The nanobody covered a largely helical surface on subunit S of a Bacteroidales restriction endonuclease, or possibly on one domain of that subunit. Hydrophobic side chains lay exposed there among acidic and basic ones, with short stretches of strand and loop alongside. All structures and outcomes described here came from model predictions, and none was measured in an experiment.

Target sequence: MEQWKEYKLSDILSIVSGFAYKGEYLGKGESLLLGMGCVSYSELFLEKGMRPYAGEFPERYSVEAGDIVLATRQQSDNLPILGMPAIVPQKFKGKKMVFGANLYKVVPKSPEFPIDYIYWLLKTPAYIRHIRSCQTGTTVRMITKANIEDYAFMCPCKEQRNQISKLLWDIEMKIVLNRRINDNLMPTYYA

Starting nanobody (VHH), 126 residues: QVQLQESGGGLVQAGGSLTLSCAVSGLTFSKYIMGWFRQAPGKEREFVAAISRDGDSTYYTDSVKGRFTISRDNAKNTVFLQMNSLKPEDTAVYYCAAIKSKLFYAALLPENVDYWGQGTQVTVSS

Predicted structure:
């Protein structure tokens, strides 16, 4: 392999805190609020984690289709989502959306590391082990922005990063297609 | 309004070559991922190839890898598909697609396409 280079996440991205929303505005309105329920370890995004929201919010707390959000905490060891990523689906393009305080948003710093690659970087066993080494709390597990940003990793050149992304996204798209086929075979079984 | 106009289709013998072009107007071309899909009679529209906004990344379905090349000219608002070593199985209507997304691999799914061309017929005779 060509030269691998060491990075910290802080070199390639920033982490932004979510909005401390008011509960009185949930369940109504034209905006969608993203909560921790959007995140899983196995799927790209869970729509059940979104709720209508009627309140105003500063623009800096907005989120768009294609953005990555991370779980800031984990309330159950049966759902090991702490620090895990979710990508906002394209079907929500143009929708007014805000991410809540239980989520972080990932902001890439450079086109050298596109969202496509960053998503998989945050799914690696090494990243997950780092999160577990830095987590706090006994009943509710939590992780800070600084602890995420301090994750150090070795990274290949841009061409090899692109090859890795192609492979992993090819696999993911085949999984999505297979789920659609399986859902079509038994679409009404649990409806 | 947004228009995607394909050209360059036609009849060709197996082993031959064609170049498809798609001229795009009514949008900011450099902000869109561009792709090609195709639809054979009796089949669903399937992904063929995609190219990133800046042209640095490309992706191809397995059946065309090594034979087809997608490229774009952002100054001319045009995307191309060079098709070499054509096979009868490549016979289909080919559609140009424009996708506005931060995620390049969103372009692989037809439901994520924002604008479609009208299609151009490619027929490969044995």
């Amino acid at each position: 392999m060509e030269q691998w280079k060491e990075y910290k996440l802080s070199d390639i991205l920033s982490i932004v805190s979510g909005f401390a929303y008011k509960g009185e505005y949930l369940g109504k309105g034209e905006s969608l609020l993203l909560g921790m329920g959007c995140v899983s370890y196995s799927e790209l995004f869970l729509e059940k984690g979104m709720r209508p929201y009627a309140g105003e919010f500063p623009e800096r707390y907005s989120v768009e289709a294609g953005d990555i959000v991370l779980a800031t905490r984990q309330q159950s060891d049966n759902l090991p989502i702490l620090g895990m990523p979710a990508i906002v689906p394209q079907k929500f393009k143009g929708k007014k959306m805000v991410f809540g305080a239980n989520l972080y948003k990932v902001v890439p710093k450079s086109p050298e590391f596109p969202i496509d690659y960053i998503y998989w970087l945050l799914k690696t066993p090494a990243y997950i082990r780092h999160i577990r080494s830095c987590q706090t709390g006994t009943t509710v597990r939590m992780i800070t922005k600084a602890n995420i940003e301090d994750y150090a990793f070795m990274c290949p050149c841009k061409e090899q990063r692109n090859q890795i992304s192609k492979l992993l996204w090819d696999i993911e798209m085949k999984i999505v297609l297979n789920r659609r086929i399986n859902d079509n075979l038994m679409p009404t079984y649990y409806a | 309004q947004v228009q995607l106009q394909e050209s360059g289709g036609g009849l060709v013998q197996a082993g031959g070559s064609l170049t498809l072009s798609c001229a795009v107007s009514g949008l900011t071309f450099s902000k869109y991922i561009m792709g090609w899909f195709r639809q054979a009679p009796g089949k669903e529209r399937e992904f063929v190839a995609a190219i990133s906004r800046d042209g640095d990344s490309t992706y191809y379905t397995d059946s065309v890898k090594g034979r087809f090349t997608i490229s774009r000219d952002n100054a001319k608002n045009t995307v191309f598909l060079q098709m070499n070593s054509l096979k009868p199985e490549d016979t289909a209507v080919y559609y140009c697609a424009a996708i506005k997304s931060k995620l390049f691999y969103a372009a692989l799914l037809p439901e994520n396409v924002d604008y479609w061309g009208q299609g151009t017929q490619v027929t490969v005779s044995s």

Numbering ran sequentially along each chain, without an antibody scheme. At the start, the binder's CDR3 made most of the contacts, reaching from the target's E64, Q90 and K93 across D116 and W169 to M173 and R180. CDR2 met the target's K158, K166 and D170. Each mutant was built on the best design so far, called the working design, and compared with it.

The first mutant carried S57N in CDR2, where the serine had only grazed the target's N162. The mutation was predicted to strengthen binding, and the mutant became the working design. N57 made no lasting contact in this model, so the contacts did not explain the gain, although an asparagine's amide offers more hydrogen-bonding options than a serine's hydroxyl.

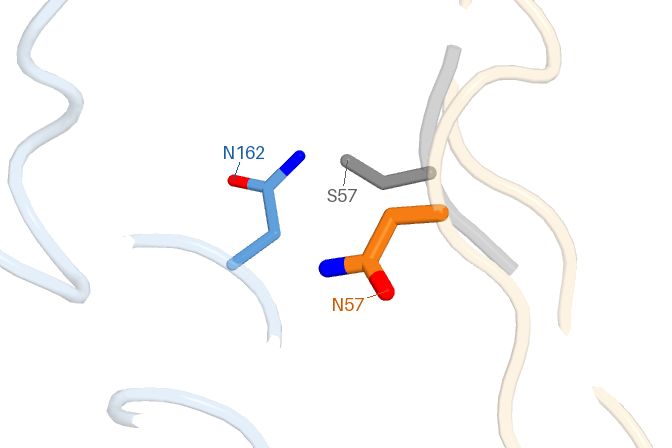
S57N beside the target's N162, with the old side chain in gray, the new one in orange and target residues in blue. Each close-up shows one of several predicted models, with close polar atoms joined by dashes; only those that persist from model to model count as bonds in the text.

I99F, S101T and L109R came together in CDR3. I99 had brushed the target's K93, S101 had hydrogen-bonded to Q90, and L109 had rested against L177. Predicted affinity was lower, and the mutations were dropped. T101 kept the hydrogen bond, F99 had no steady partner, and R109 lay against the target's M173, while the binder's L103 lost touch with W169. A charge on a hydrophobic patch may have been costly, but its effect was not isolated.

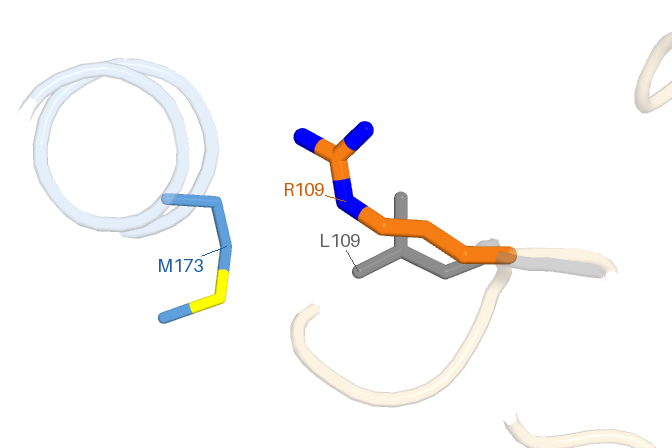
L109R near the target's M173, with the old binder laid onto the new pose.

The next mutant combined R53K in CDR2 with I99L and A107G in CDR3. Of the old residues, only I99 had reached the target, lightly, at K93. The set was predicted to improve binding, and all three mutations were carried forward. K53 still had no partner, L99 grazed K93, and G107 just reached the target's Q90. The binder's N57 now hydrogen-bonded to N162, and its A106 moved from Q90 to W169. Glycine may have let the loop settle differently, though no single mutation could be credited.

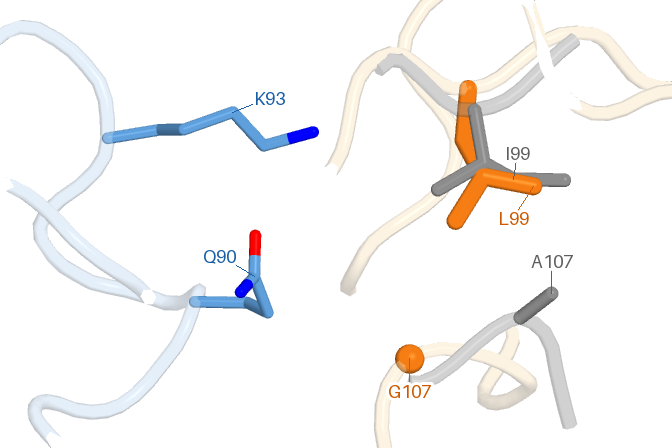
I99L and A107G with the target's Q90 and K93.

K102R, L103F, Y105F and N112D altered the core of the CDR3 contact. K102 had formed salt bridges with the target's E64 and D67, and L103 had nestled among G66, I87, I115 and D116. Y105 had lain across D116, S165, K166 and W169, bonding to D116 through its backbone, while N112 had met Q90 and K93. This mutant was predicted to weaken binding severely and was discarded. It could not be placed reliably on the target, so no contacts could be interpreted.

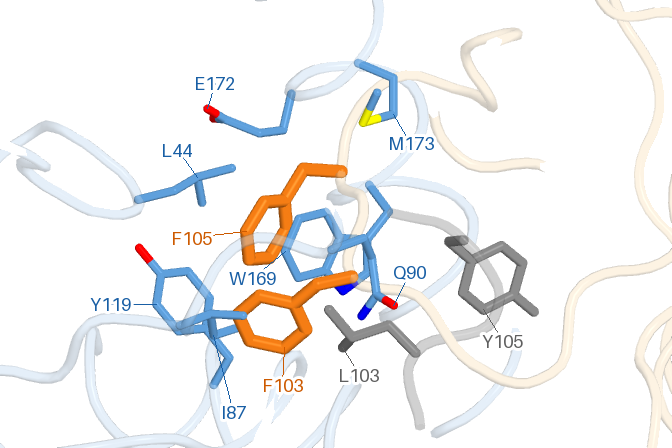
Y105F and L103F laid onto the earlier design's pose, with target residues including I87, Q90, W169 and M173.

K102R, L103F and Y105F were then tried with N112 left intact, again replacing the lysine at the target's acidic pair, the leucine beside I87 and the tyrosine over W169. Predicted affinity was again far lower. The pose remained uncertain, so N112D was not needed for the loss. Even these chemically conservative swaps apparently disturbed a closely fitted loop.

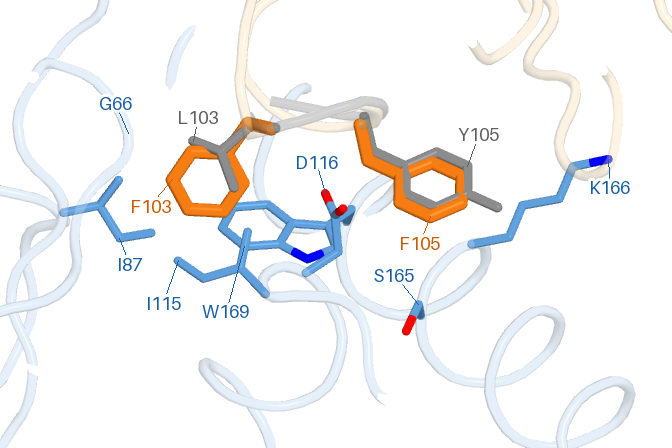
Y105F and L103F among target residues including I87, I115, D116 and W169.

Another mutant carried N57D, Y59R, L103G and Y105R. N57 had hydrogen-bonded to the target's N162, Y59 had lain against K166 and bonded to D170, and L103 and Y105 had covered the surface around I87 and W169. The combination was predicted to impair binding greatly and was not kept. No trustworthy pose emerged. Removing the leucine side chain and bringing two arginines near the target's K166 were both plausible causes.

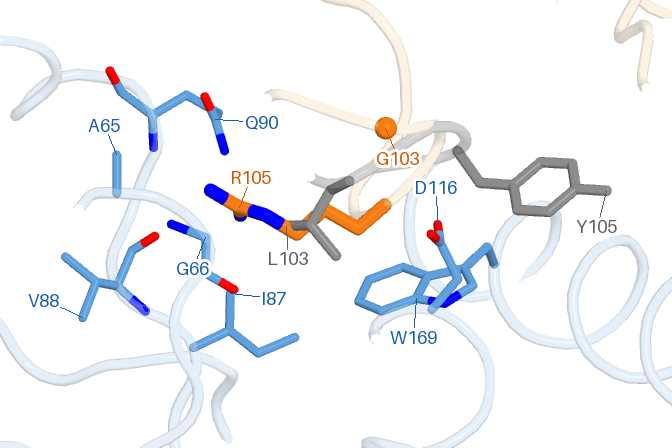
Y105R and L103G laid onto the earlier design's pose, near the target's I87, Q90, D116 and W169.

T28S and N57S accompanied K102R and L103F. T28, in CDR1, had no regular contact, whereas N57 had bonded to the target's N162, K102 had paired with E64 and D67, and L103 had sat against I87 and I115. Binding was predicted to weaken sharply, and the working design stood. S28 stayed clear of the target, S57 only skimmed N162, and R102 retained D67 but lost E64. F103 lay against I87, I115, D116 and W169. The lost polar contacts may have outweighed anything the ring added.

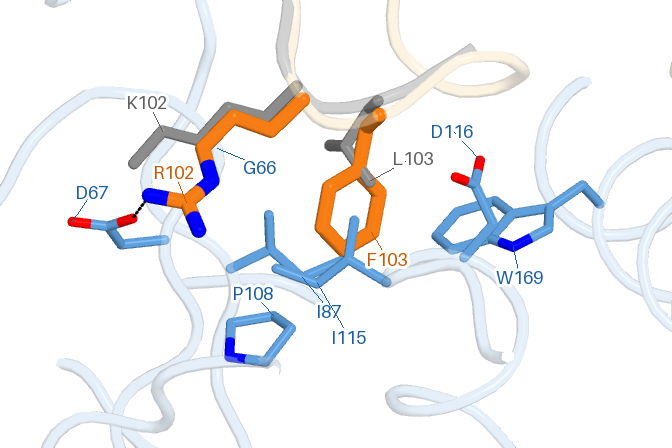
L103F and K102R with target residues including D67, I87, I115 and W169.

Y59V, L103F and Y105N replaced the tyrosine at the target's K166 and D170, the leucine at I87 and I115, and the tyrosine spanning D116 to W169. Predicted affinity fell a long way, and the mutant was set aside. Its placement was too doubtful to read. Both tyrosine replacements were much smaller and may have left gaps, but the three effects could not be separated.

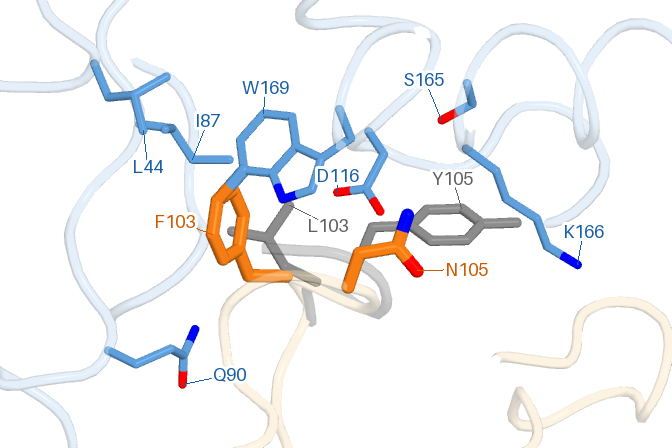
L103F and Y105N near the target's I87, D116, K166 and W169.

Y105S was tested alone, exchanging the ring that had covered the target's S165, K166 and W169 for a small hydroxyl side chain. It was predicted to impair binding heavily and was not adopted. The model gave no dependable pose, suggesting that this working design relied on the tyrosine to seat its loop.

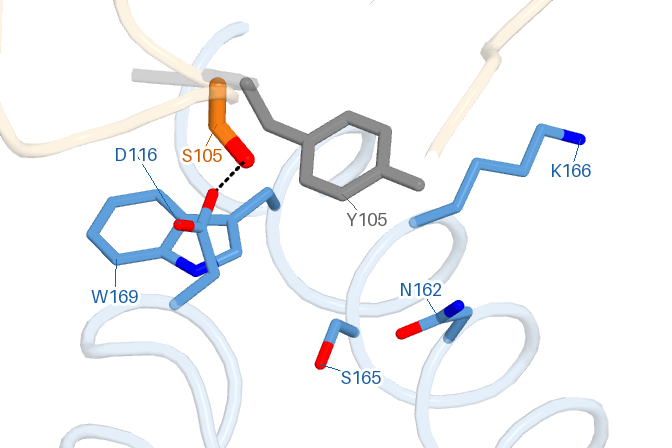
Y105S with the target's D116, N162, S165, K166 and W169.

Y105F, also alone, removed just the hydroxyl from the tyrosine lying over the target's D116, S165, K166 and W169. Predicted affinity was much lower, so the tyrosine stayed. F105 nevertheless kept the same neighbors and the backbone bond to D116. The binder's D56 gained a salt bridge with K158, while its D62 left both an attractive K174 and a repulsive D170. These shifts did not account for so large a loss.

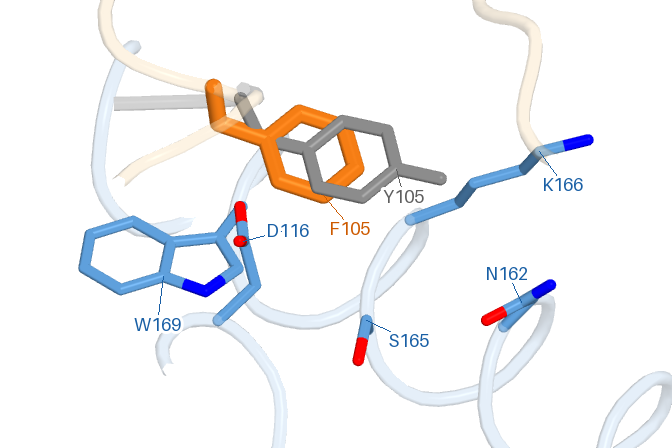
Y105F beside the target's D116, N162, S165, K166 and W169.

L99S, K102H, L103W and A106W all fell within CDR3. L99 had grazed the target's K93, K102 had engaged E64 and D67, L103 had contacted I87 and I115, and A106 had touched W169. Together they were predicted to weaken binding drastically and were abandoned. No credible arrangement of the complex was found. Histidine is mostly uncharged at neutral pH, a poor stand-in for lysine at an acidic pair, and two tryptophans may have crowded the site.

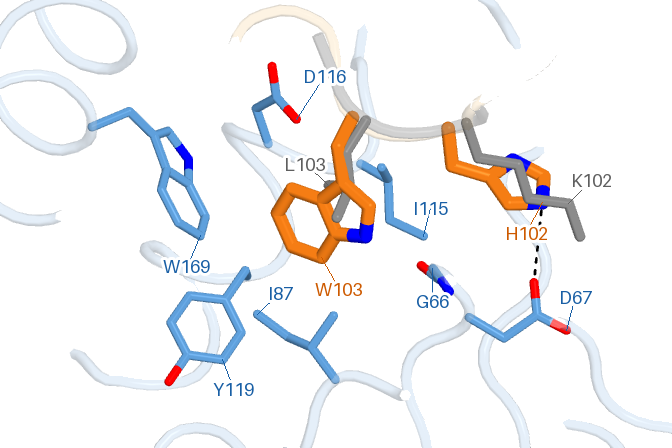
L103W and K102H among target residues including D67, I87, I115 and W169.

D114G removed the CDR3 aspartate that had formed a salt bridge with the target's K93. This single mutation was predicted to impair binding severely, and D114 was retained. The mutant had no well-defined pose. The missing charge pair was a likely cause, although glycine could also have loosened the base of the loop.

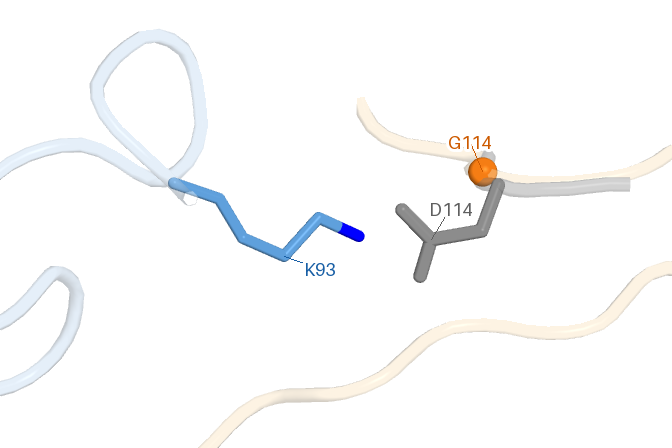
D114G next to the target's K93.

S101Q, L103T, F104E and E111Y were introduced together. S101 had hydrogen-bonded to the target's Q90, L103 had lain against I87 and I115, the F104 backbone had bonded to D116, and E111 had paired with R180. Predicted affinity was far lower, and none was carried forward. The binding position could not be established. Possible causes included a more polar residue at 103, a new acid near the target's D116 and the loss of the charge facing R180.

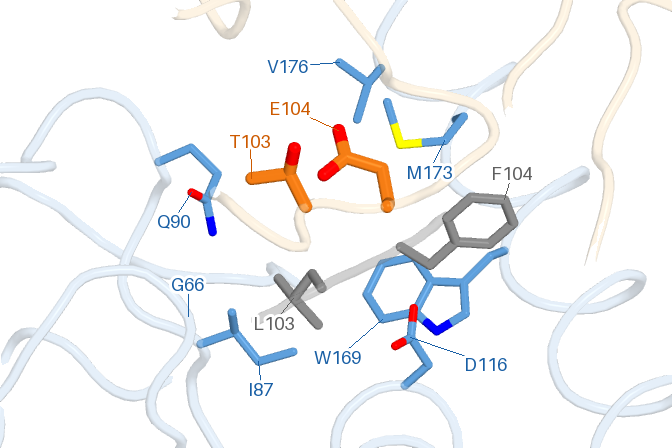
L103T and F104E laid onto the earlier design's pose, with target residues including I87, Q90, D116 and W169.

Y105H put a smaller, more polar ring in place of the tyrosine resting on the target's D116, S165, K166 and W169. Binding was predicted to weaken markedly, leaving the working design unchanged. H105 kept the backbone bond to D116, touched N162 and K166, and hydrogen-bonded to S165, but it no longer reached W169. The binder's Y59 also lost its bond to D170. The new polar contact apparently did not make up for these losses.

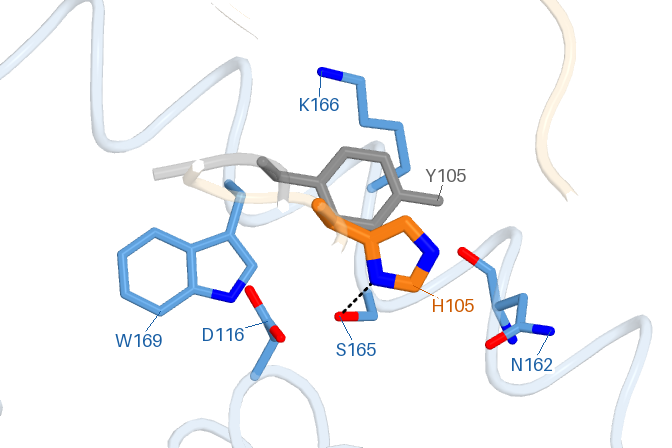
Y105H with the target's D116, N162, S165, K166 and W169.

Y105E introduced a negative charge where the tyrosine had touched both the target's acidic D116 and its basic K166. Predicted affinity dropped steeply, and the mutation was discarded. With the pose unresolved, there was no evidence of pairing with K166. Repulsion from D116 may have added to the cost of replacing the tyrosine.

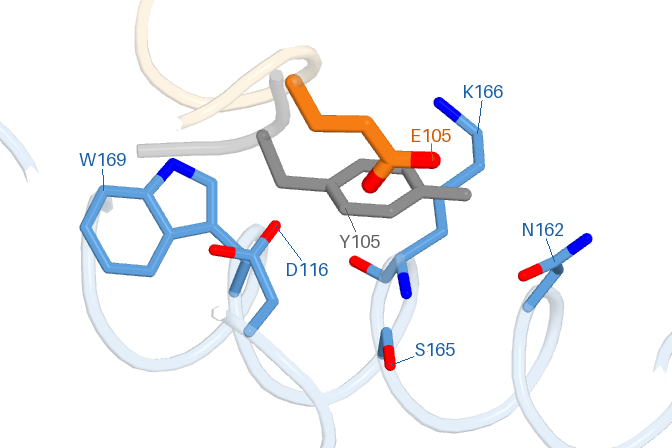
Y105E near the target's D116, N162, S165, K166 and W169.

E111Q neutralized the CDR3 glutamate that had formed a salt bridge with the target's R180. It was predicted to impair binding greatly, so E111 remained. Q111 found no stable partner, and the binder's L109 came away from M173, although its D56 gained a salt bridge with K158. Because glutamine nearly matches glutamate in size, the charge itself probably mattered.

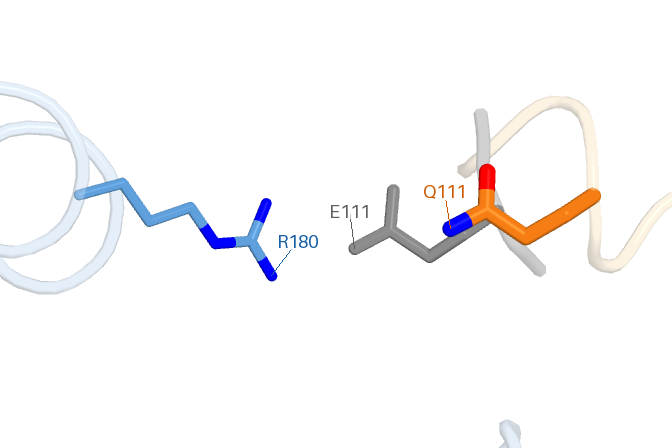
E111Q beside the target's R180.

S52N and T58I in CDR2 were combined with Y105S and G107I in CDR3. S52 had no steady contact, the T58 backbone had bonded to the target's K166, Y105 had covered D116, S165, K166 and W169, and G107 had brushed Q90. The mutant was predicted to strengthen binding and became the working design. S105 kept the backbone bond to D116, added a side-chain hydrogen bond to it, and touched W169. The binder's L103 regained W169, and its D56 paired with K158, though Y59 lost its bond to D170. N52, I58 and I107 made no persistent contacts. Since Y105S alone had been predicted to weaken binding severely, one or more of these three probably helped the binder accommodate serine, perhaps by reshaping its loops.

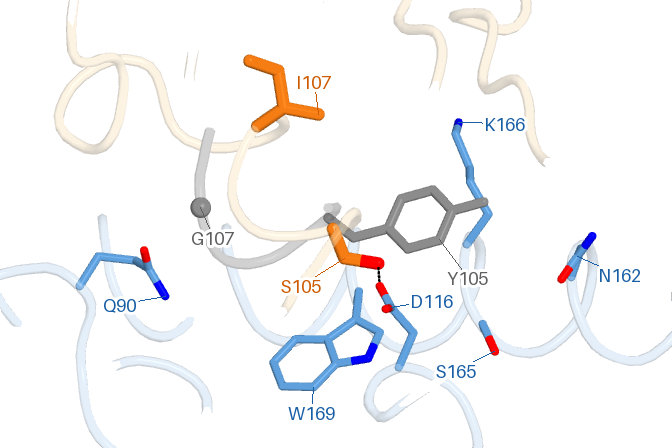
Y105S and G107I with target residues including Q90, D116, K166 and W169.

Y59R, L103I and L109F followed. Y59 had rested on the target's K166, L103 on I87, I115, D116 and W169, and L109 on M173. Predicted affinity was much lower, and the working design was kept. The complex could not be modelled with confidence. An arginine facing a lysine or a branch closer to the backbone at 103 could have been responsible, but neither was tested alone.

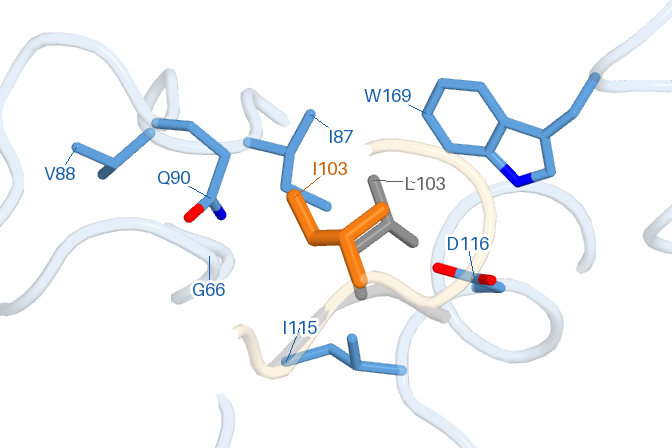
L103I among target residues including I87, I115, D116 and W169.

The best design overall differed from the start by S52N, R53K, S57N, T58I, I99L, Y105S and A107I. Its predicted affinity was far higher than that of the starting nanobody, and its interface was modelled confidently.

Final sequence: QVQLQESGGGLVQAGGSLTLSCAVSGLTFSKYIMGWFRQAPGKEREFVAAINKDGDNIYYTDSVKGRFTISRDNAKNTVFLQMNSLKPEDTAVYYCAALKSKLFSAILLPENVDYWGQGTQVTVSS

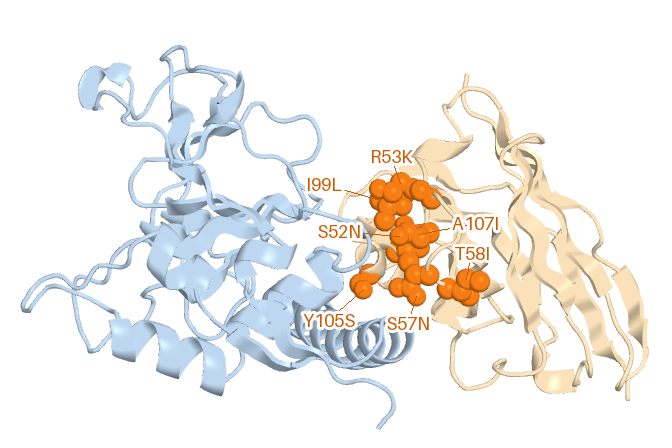
The whole final complex, with the target in pale blue, the binder in pale orange and side chains that differ from the start as orange spheres.

The predictions favored a CDR3 with a hydrophobic center and complementary charges around it. The clearest cases were the binder's E111 facing the target's R180 and its D114 facing K93, since removing either acid alone greatly lowered predicted affinity. They also favored lysine at binder position 102, against E64 and D67, and leucine at 103, against I87, I115 and W169. Every mutant that changed these two fared much worse, though always with other mutations present. Binder leucines 108 and 109 covered the target's W169 and M173, and S101 bonded to Q90. In CDR2, the favored design offered an acid at 56 to K158, an amide at 57 to N162 and an aromatic ring at 59 to K166.

The backbone of binder residues 104 and 105 bonded to the target's D116, and the preferred side chain at 105 depended on context. Tyrosine beat every lone replacement, while serine was favored only in the company of N52, I58 and I107. The predictions argued against neutralizing the flanking acids, placing charge or histidine at 105, and assuming that a conservative swap in the middle of CDR3 would be harmless.